Engineer: The target is an extracellular zinc metalloproteinase from Lactiplantibacillus. What part of its surface does our 71-residue minibinder cover?

Target sequence: MTYVIQTKSTYYRKVYKQAIKTWNATGKFKFVAGSSKHHQVVLTTSTNTSQRGGEVAGNTTSYSNRAGYYTSAKVKLLTKNLQRNHYSETQRCKVAEHELGHVIGLNHSTNSHSVMLSTNRYNGITKADKNAVHQRYTTKVGKGTLN

Starting binder: GIDVPILRLIERIEAASDALSDAVIRLEDAGEDEAAERLSRRYWPRIGRADADAQAALGRVPGWEVVRYWN

Analyst: It covers an exposed strand edge, the neighboring loops and part of a histidine-bearing helix. The binder's strand pairs with the target's around Thr60 to Ser64, while its helices lie against the target loop around Asn48. Every structure and outcome here is a prediction, with no binding measurement behind it.

Engineer: Each round edits the parent, the best binder so far. Does Asp22Ile + Tyr69Arg compromise binding relative to the start?

Analyst: Yes, severely, by prediction. Binder Asp22 only grazes target Thr47, whereas Tyr69 rests on target His102 and hydrogen-bonds to Asn107. The variant has no reliable placement. Losing the ring is a plausible cause, but the edits aren't separated.

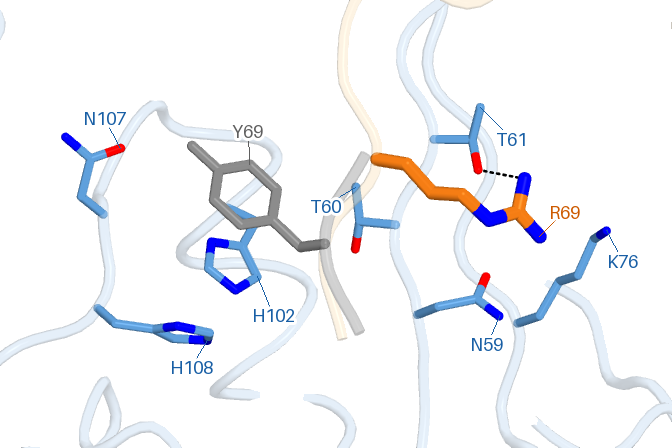
Tyr69Arg near target His102 and Asn107, with the old side chain gray, the new one orange and target residues blue. Throughout, dashed lines are the polar contacts of just the one model drawn; the discussion ignores those that don't recur across predictions.

Engineer: After Glu65Tyr + Val67Met, how well does it bind?

Analyst: Probably less well, the prediction says. Both original residues pair through their backbones, with target Ser64 and Ser62 respectively. The variant can't be placed with confidence, so contacts don't explain the loss.

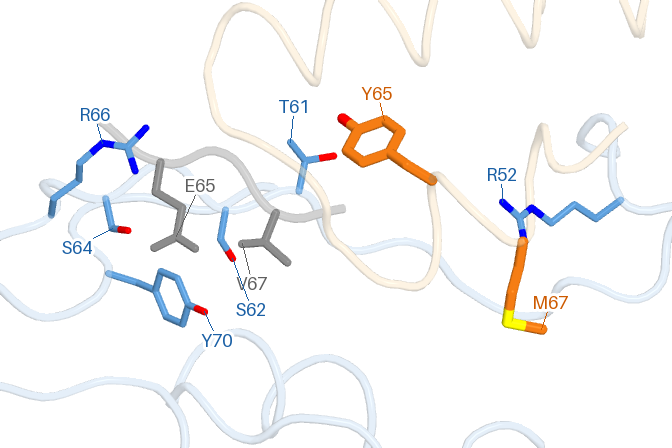
Glu65Tyr + Val67Met laid onto the parent's pose, near target Ser62 and Ser64.

Engineer: Which direction does binding move with Asp18Ile?

Analyst: Predicted binding drops steeply. Binder Asp18 hydrogen-bonds to target Asn48, which an isoleucine side chain cannot do. No dependable pose emerges, but the position seems to need a polar group.

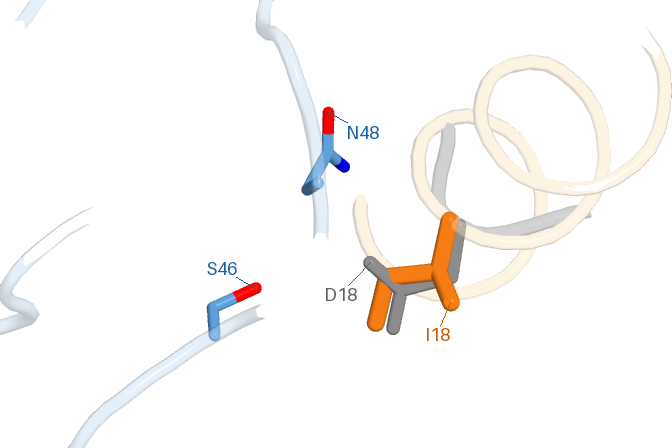
Asp18Ile laid onto the parent's pose, near target Ser46 and Asn48.

Engineer: Does Gly48Asp compromise binding?

Analyst: No, it's a large predicted improvement and becomes the parent. Glycine hardly reaches target Gln51, while aspartate hydrogen-bonds to Asn48, Ser50 and Gln51, probably anchoring that polar loop. The binder's first helix changes partners too: Ser17 and Asp18 release target Asn48, and Glu14 gains a salt bridge to target Lys74.

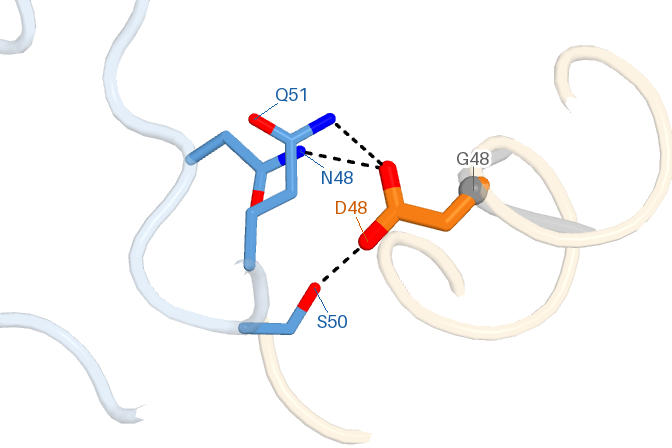
Gly48Asp near target Asn48, Ser50 and Gln51, with the old binder laid onto the new pose.

Engineer: How well does it bind after Trp70Asp?

Analyst: Better, by prediction, so the edit stays. Tryptophan lies against target Gln51, Arg52, Val56 and Asn59, and aspartate keeps only Val56. However, binder Asn71 gains contacts with target Val56, Ala57 and His102. The smaller residue may let the chain's end settle.

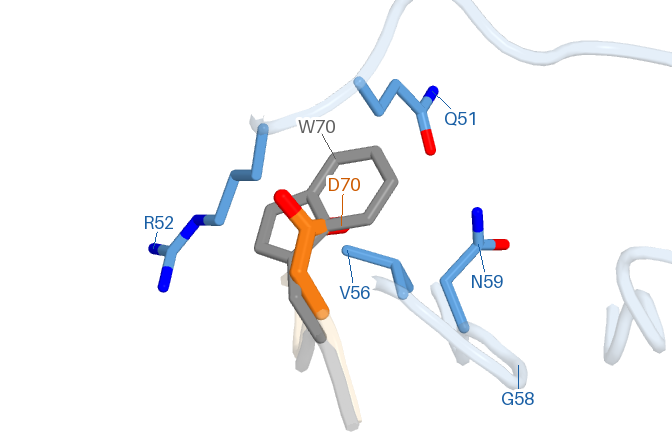
Trp70Asp among target Gln51, Arg52, Val56 and Asn59.

Engineer: Which way does binding go with Trp44Gly + Glu65Tyr?

Analyst: Far downward in the prediction. In the parent, Trp44 covers target Thr47 and Asn48, and Glu65 pairs with target Ser64. The variant has no trustworthy pose. Glycine removes that cover and may loosen the helix, though either edit could contribute.

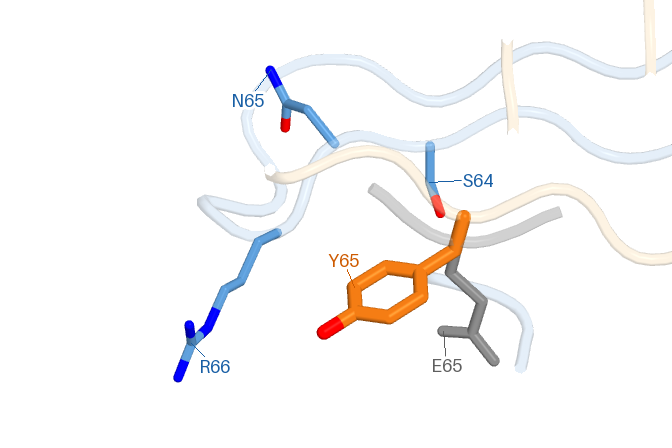
Glu65Tyr beside target Ser64, Asn65 and Arg66.

Engineer: Does Glu28Tyr compromise binding relative to the parent?

Analyst: Yes, the computed loss is large. A salt bridge to target Lys80 gives way to a ring against target Thr47, and binder Ser21 loses its hydrogen bond to that threonine's side chain. Added bulk apparently can't replace the charge pair.

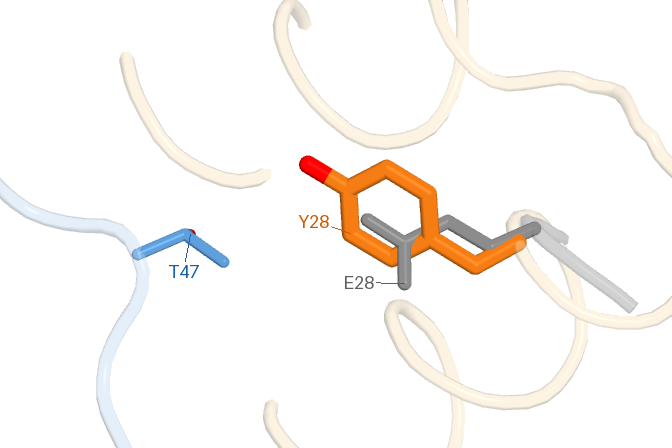
Glu28Tyr near target Thr47, with the old binder laid onto the new pose.

Engineer: After Glu14Gln + Ile25Glu, how well does it bind?

Analyst: It's expected to bind better, and both edits carry forward. Gln14 replaces salt bridges to target Lys74 and Lys76 with hydrogen bonds, while Glu25 touches target Thr47 as isoleucine does. Binder Leu7 also gains target Tyr70, and binder Asp18 bonds to target Gln6. Neither edit can take the credit alone.

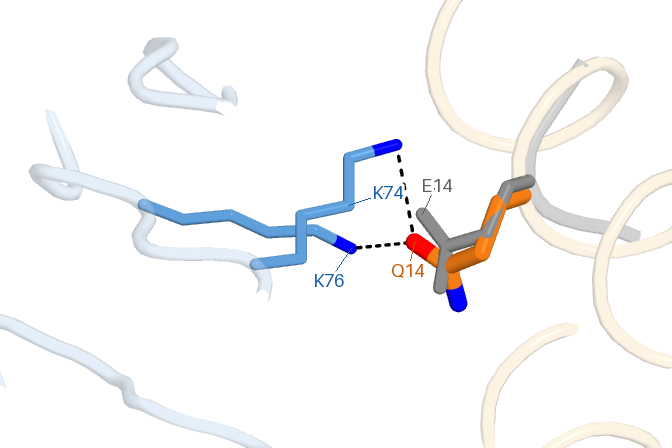
Glu14Gln beside target Lys74 and Lys76.

Engineer: Where does binding move with Ile2Ser?

Analyst: Nowhere; the prediction stays about flat and the parent stands. Isoleucine only brushes target Asn65, and serine finds no lasting partner, so this loop position seems to contribute little.

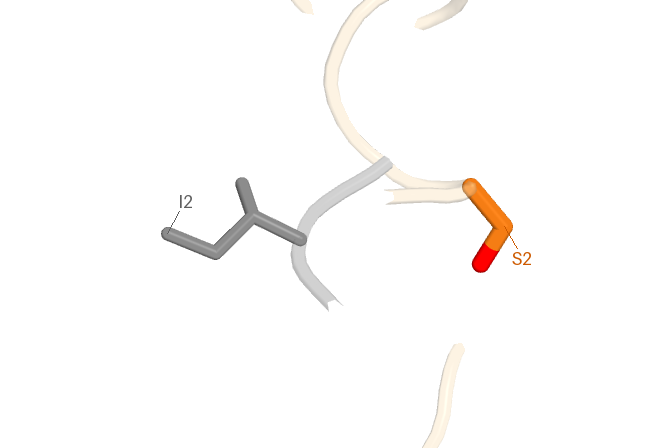
Ile2Ser with the old binder laid onto the new pose and no target residue close enough to draw.

Engineer: Does Leu7Met + Ser17Asp compromise binding?

Analyst: Yes, it's predicted to. Methionine keeps leucine's contact with target Tyr70. Asp17 turns a hydrogen bond with target Lys76 into a salt bridge and reaches target Ser46, but binder Asp18 loses target Gln6 and Lys74. Adjacent carboxylates may interfere with each other, though the methionine's share is unknown.

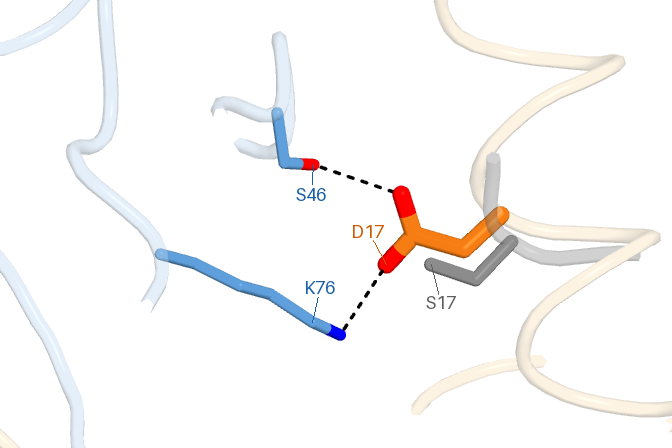
Ser17Asp beside target Ser46 and Lys76.

Engineer: How well does it bind with Leu58Tyr?

Analyst: Much less well, as modelled. Leucine skims target Tyr63 and tyrosine leans against it, but binder Leu7 loses target Tyr70 and binder Asp18 loses target Gln6. The larger ring may displace the first helix.

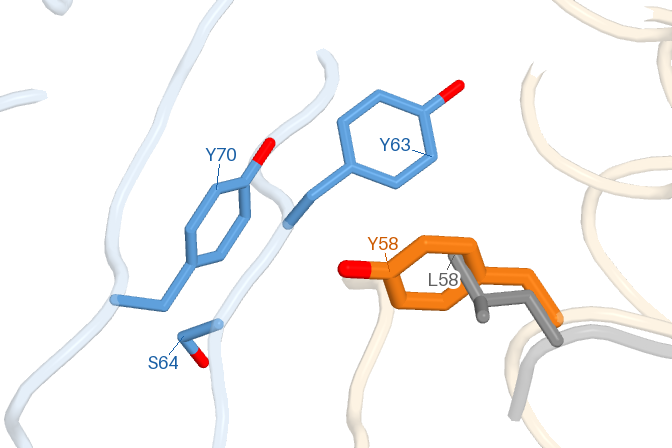
Leu58Tyr near target Tyr63, Ser64 and Tyr70.

Engineer: Which direction does Val66Asn take binding?

Analyst: Sharply downward, by prediction. Both side chains sit on target Tyr63, but a polar amide probably suits that aromatic surface poorly, since it is costly to remove from water. Binder Ser21 and Glu25 also lose their close fit against target Thr47.

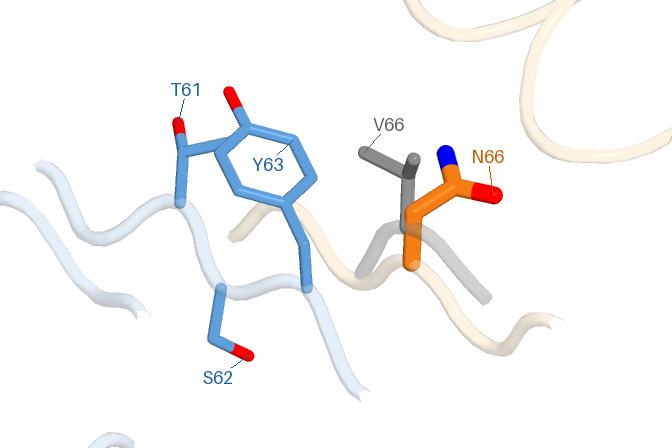
Val66Asn beside target Thr61, Ser62 and Tyr63.

Engineer: Does Ile2Tyr + Glu65Gln compromise binding?

Analyst: No, it's predicted to roughly match the parent, which stays. Position 2 goes from grazing target Asn65 to resting on target Gly68, with no evident benefit. Gln65 keeps the backbone pairing with target Ser64.

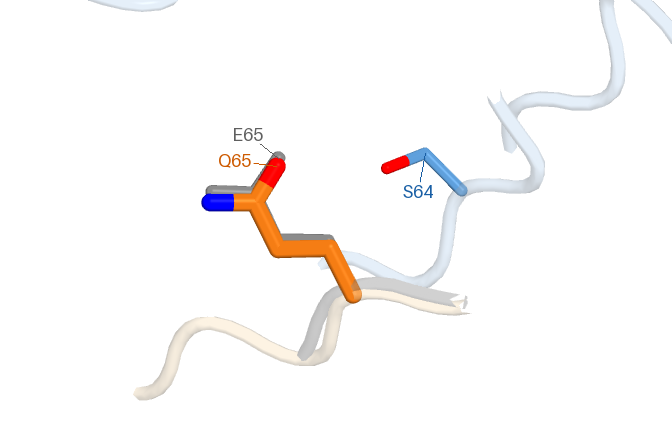
Glu65Gln beside target Ser64.

Engineer: After Glu65Val + Tyr69Gln, how well does it bind?

Analyst: Far less well is the expectation. Both positions keep their backbone pairing, with target Ser64 and Thr60. Gln69 still reaches target His102 and Asn107, but lacks tyrosine's contact with His108. A broad ring may suit those histidines better, although the valine could also be responsible.

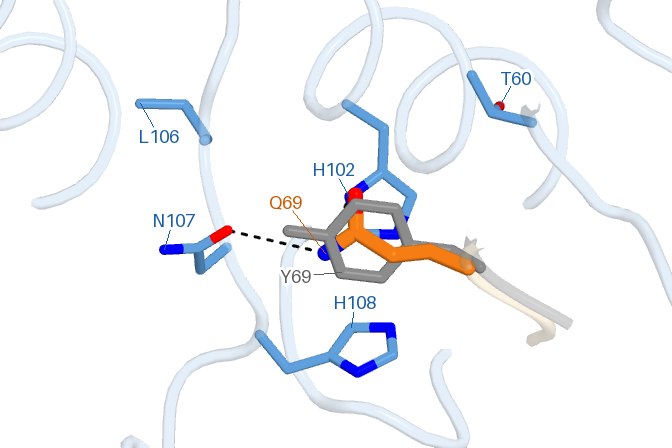
Tyr69Gln near target Thr60, His102, Asn107 and His108.

Engineer: Which way does binding move with Trp44Leu?

Analyst: It stays about level in the prediction, so the parent is unchanged. Leucine keeps target Asn48 and gives up Thr47, while binder Ser17 gains a hydrogen bond to that same asparagine. The full bulk of tryptophan appears unnecessary.

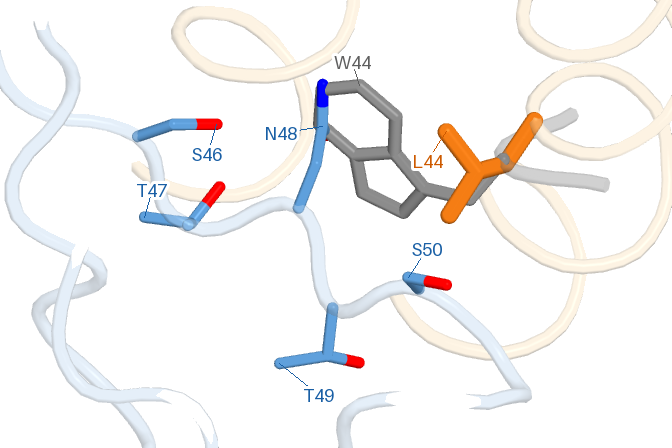
Trp44Leu beside target Thr47 and Asn48.

Engineer: Does Gly63Tyr compromise binding?

Analyst: Yes, a heavy loss is predicted. This loop glycine only lightly touches target Ser64, Asn65 and Arg66, and the variant's placement is uncertain. The turn into the binder's strand may need glycine's small size or backbone freedom.

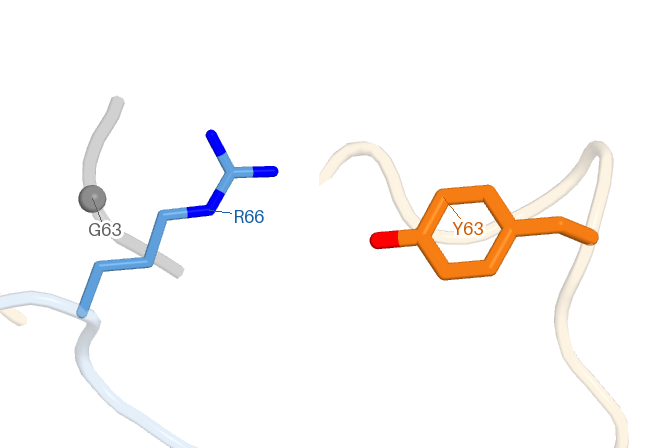
Gly63Tyr laid onto the parent's pose, near target Arg66.

Engineer: How well does it bind after Val66Leu?

Analyst: Less well, according to the prediction. Leucine keeps target Tyr63 and adds Thr61, so contacts alone don't explain the drop. Taken with the asparagine result, it suggests that both valine's nonpolar character and its strand-favoring beta branch matter.

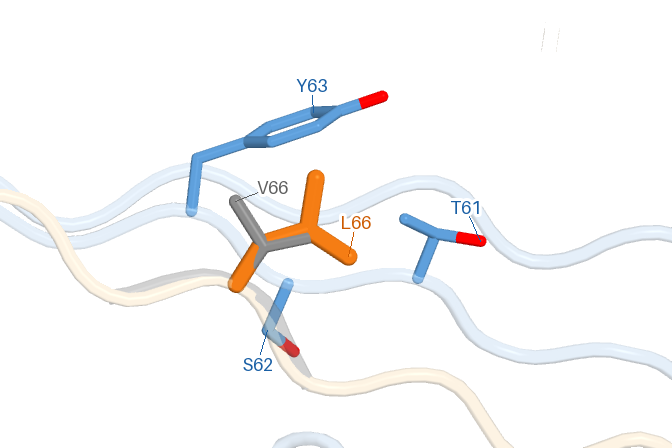
Val66Leu beside target Thr61, Ser62 and Tyr63.

Engineer: Which direction does binding move with Trp44Tyr + Glu65Arg?

Analyst: Upward, as computed, making this the parent. Tyr44 covers target Thr47 and Asn48 as tryptophan does, and adds a hydrogen bond to Thr47. Arg65 keeps the pairing with target Ser64 and bonds to target Asn147. Either addition, or both, could account for the gain.

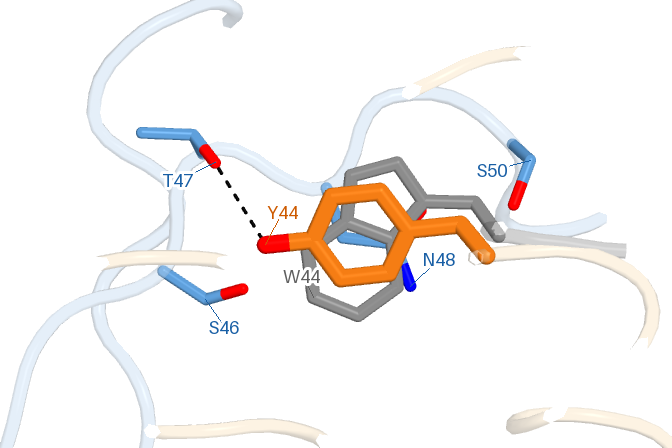
Trp44Tyr near target Thr47, Asn48 and Ser50.

Engineer: Does Arg68Ala compromise binding relative to that parent?

Analyst: Yes, greatly, by prediction. Arginine hydrogen-bonds to target Gln51, whereas alanine scarcely meets target Thr60 and Thr61. New hydrogen bonds form nearby, but apparently don't make up for the long side chain's reach.

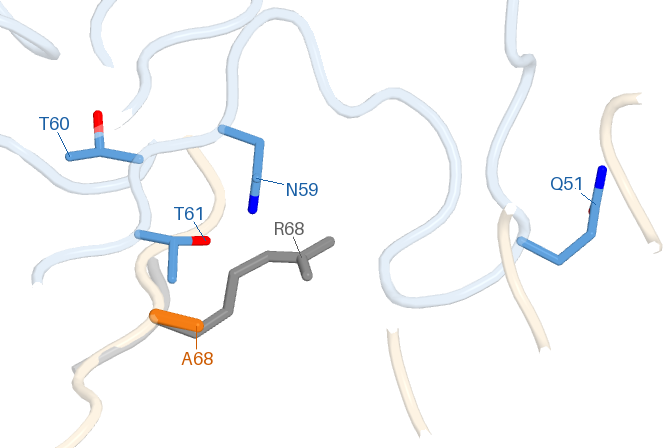
Arg68Ala near target Gln51, Thr60 and Thr61.

Engineer: Which design comes out best overall?

Analyst: The one carrying Glu14Gln + Ile25Glu + Trp44Tyr + Gly48Asp + Glu65Arg + Trp70Asp. It's predicted to bind far better than the start, with a confidently modelled interface.

Its sequence: GIDVPILRLIERIQAASDALSDAVERLEDAGEDEAAERLSRRYYPRIDRADADAQAALGRVPGWRVVRYDN

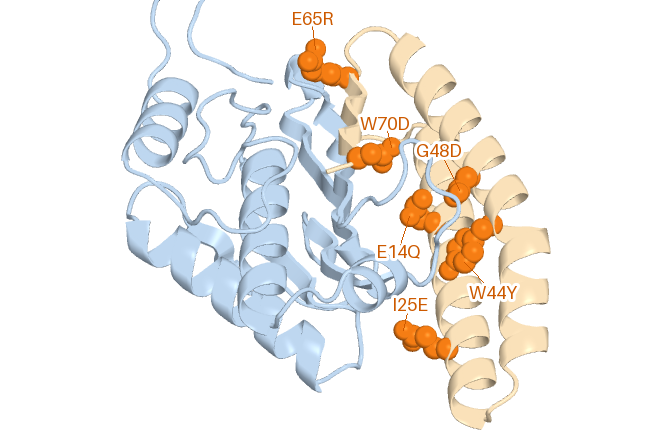
The final complex, with the target pale blue, the binder pale orange and side chains that differ from the start as orange spheres.

Engineer: So what does this target want from a binder?

Analyst: The predictions favor a strand whose backbone pairs with target Thr60, Ser62 and Ser64. Along that stretch of the binder, they favor glycine at 63 leading in, compact valine at 66 against target Tyr63, long polar arginine at 68 and aspartate over tryptophan at 70. Tyrosine at 69, against target His102, also looks important, though it only changes alongside other edits.

On the binder's helices, they favor well-placed polar groups. The clearest case is Asp48, bonding to target Asn48 and Ser50. Binder Asp18 and Glu28 supply negative charges for target Lys74 and Lys80. Position 44 accepts tryptophan, leucine or tyrosine over the target loop. Binder Tyr44 with Arg65, and Gln14 with Glu25, are favored as pairs, while position 2 seems permissive.

The predictions argue against replacing the acids at binder 18 and 28 with greasy or aromatic groups, putting large rings at 58 or 63, and trimming 68 to alanine. They also discourage chasing contacts for their own sake: several variants gain one at the edited position, lose others across the interface and are expected to bind less well.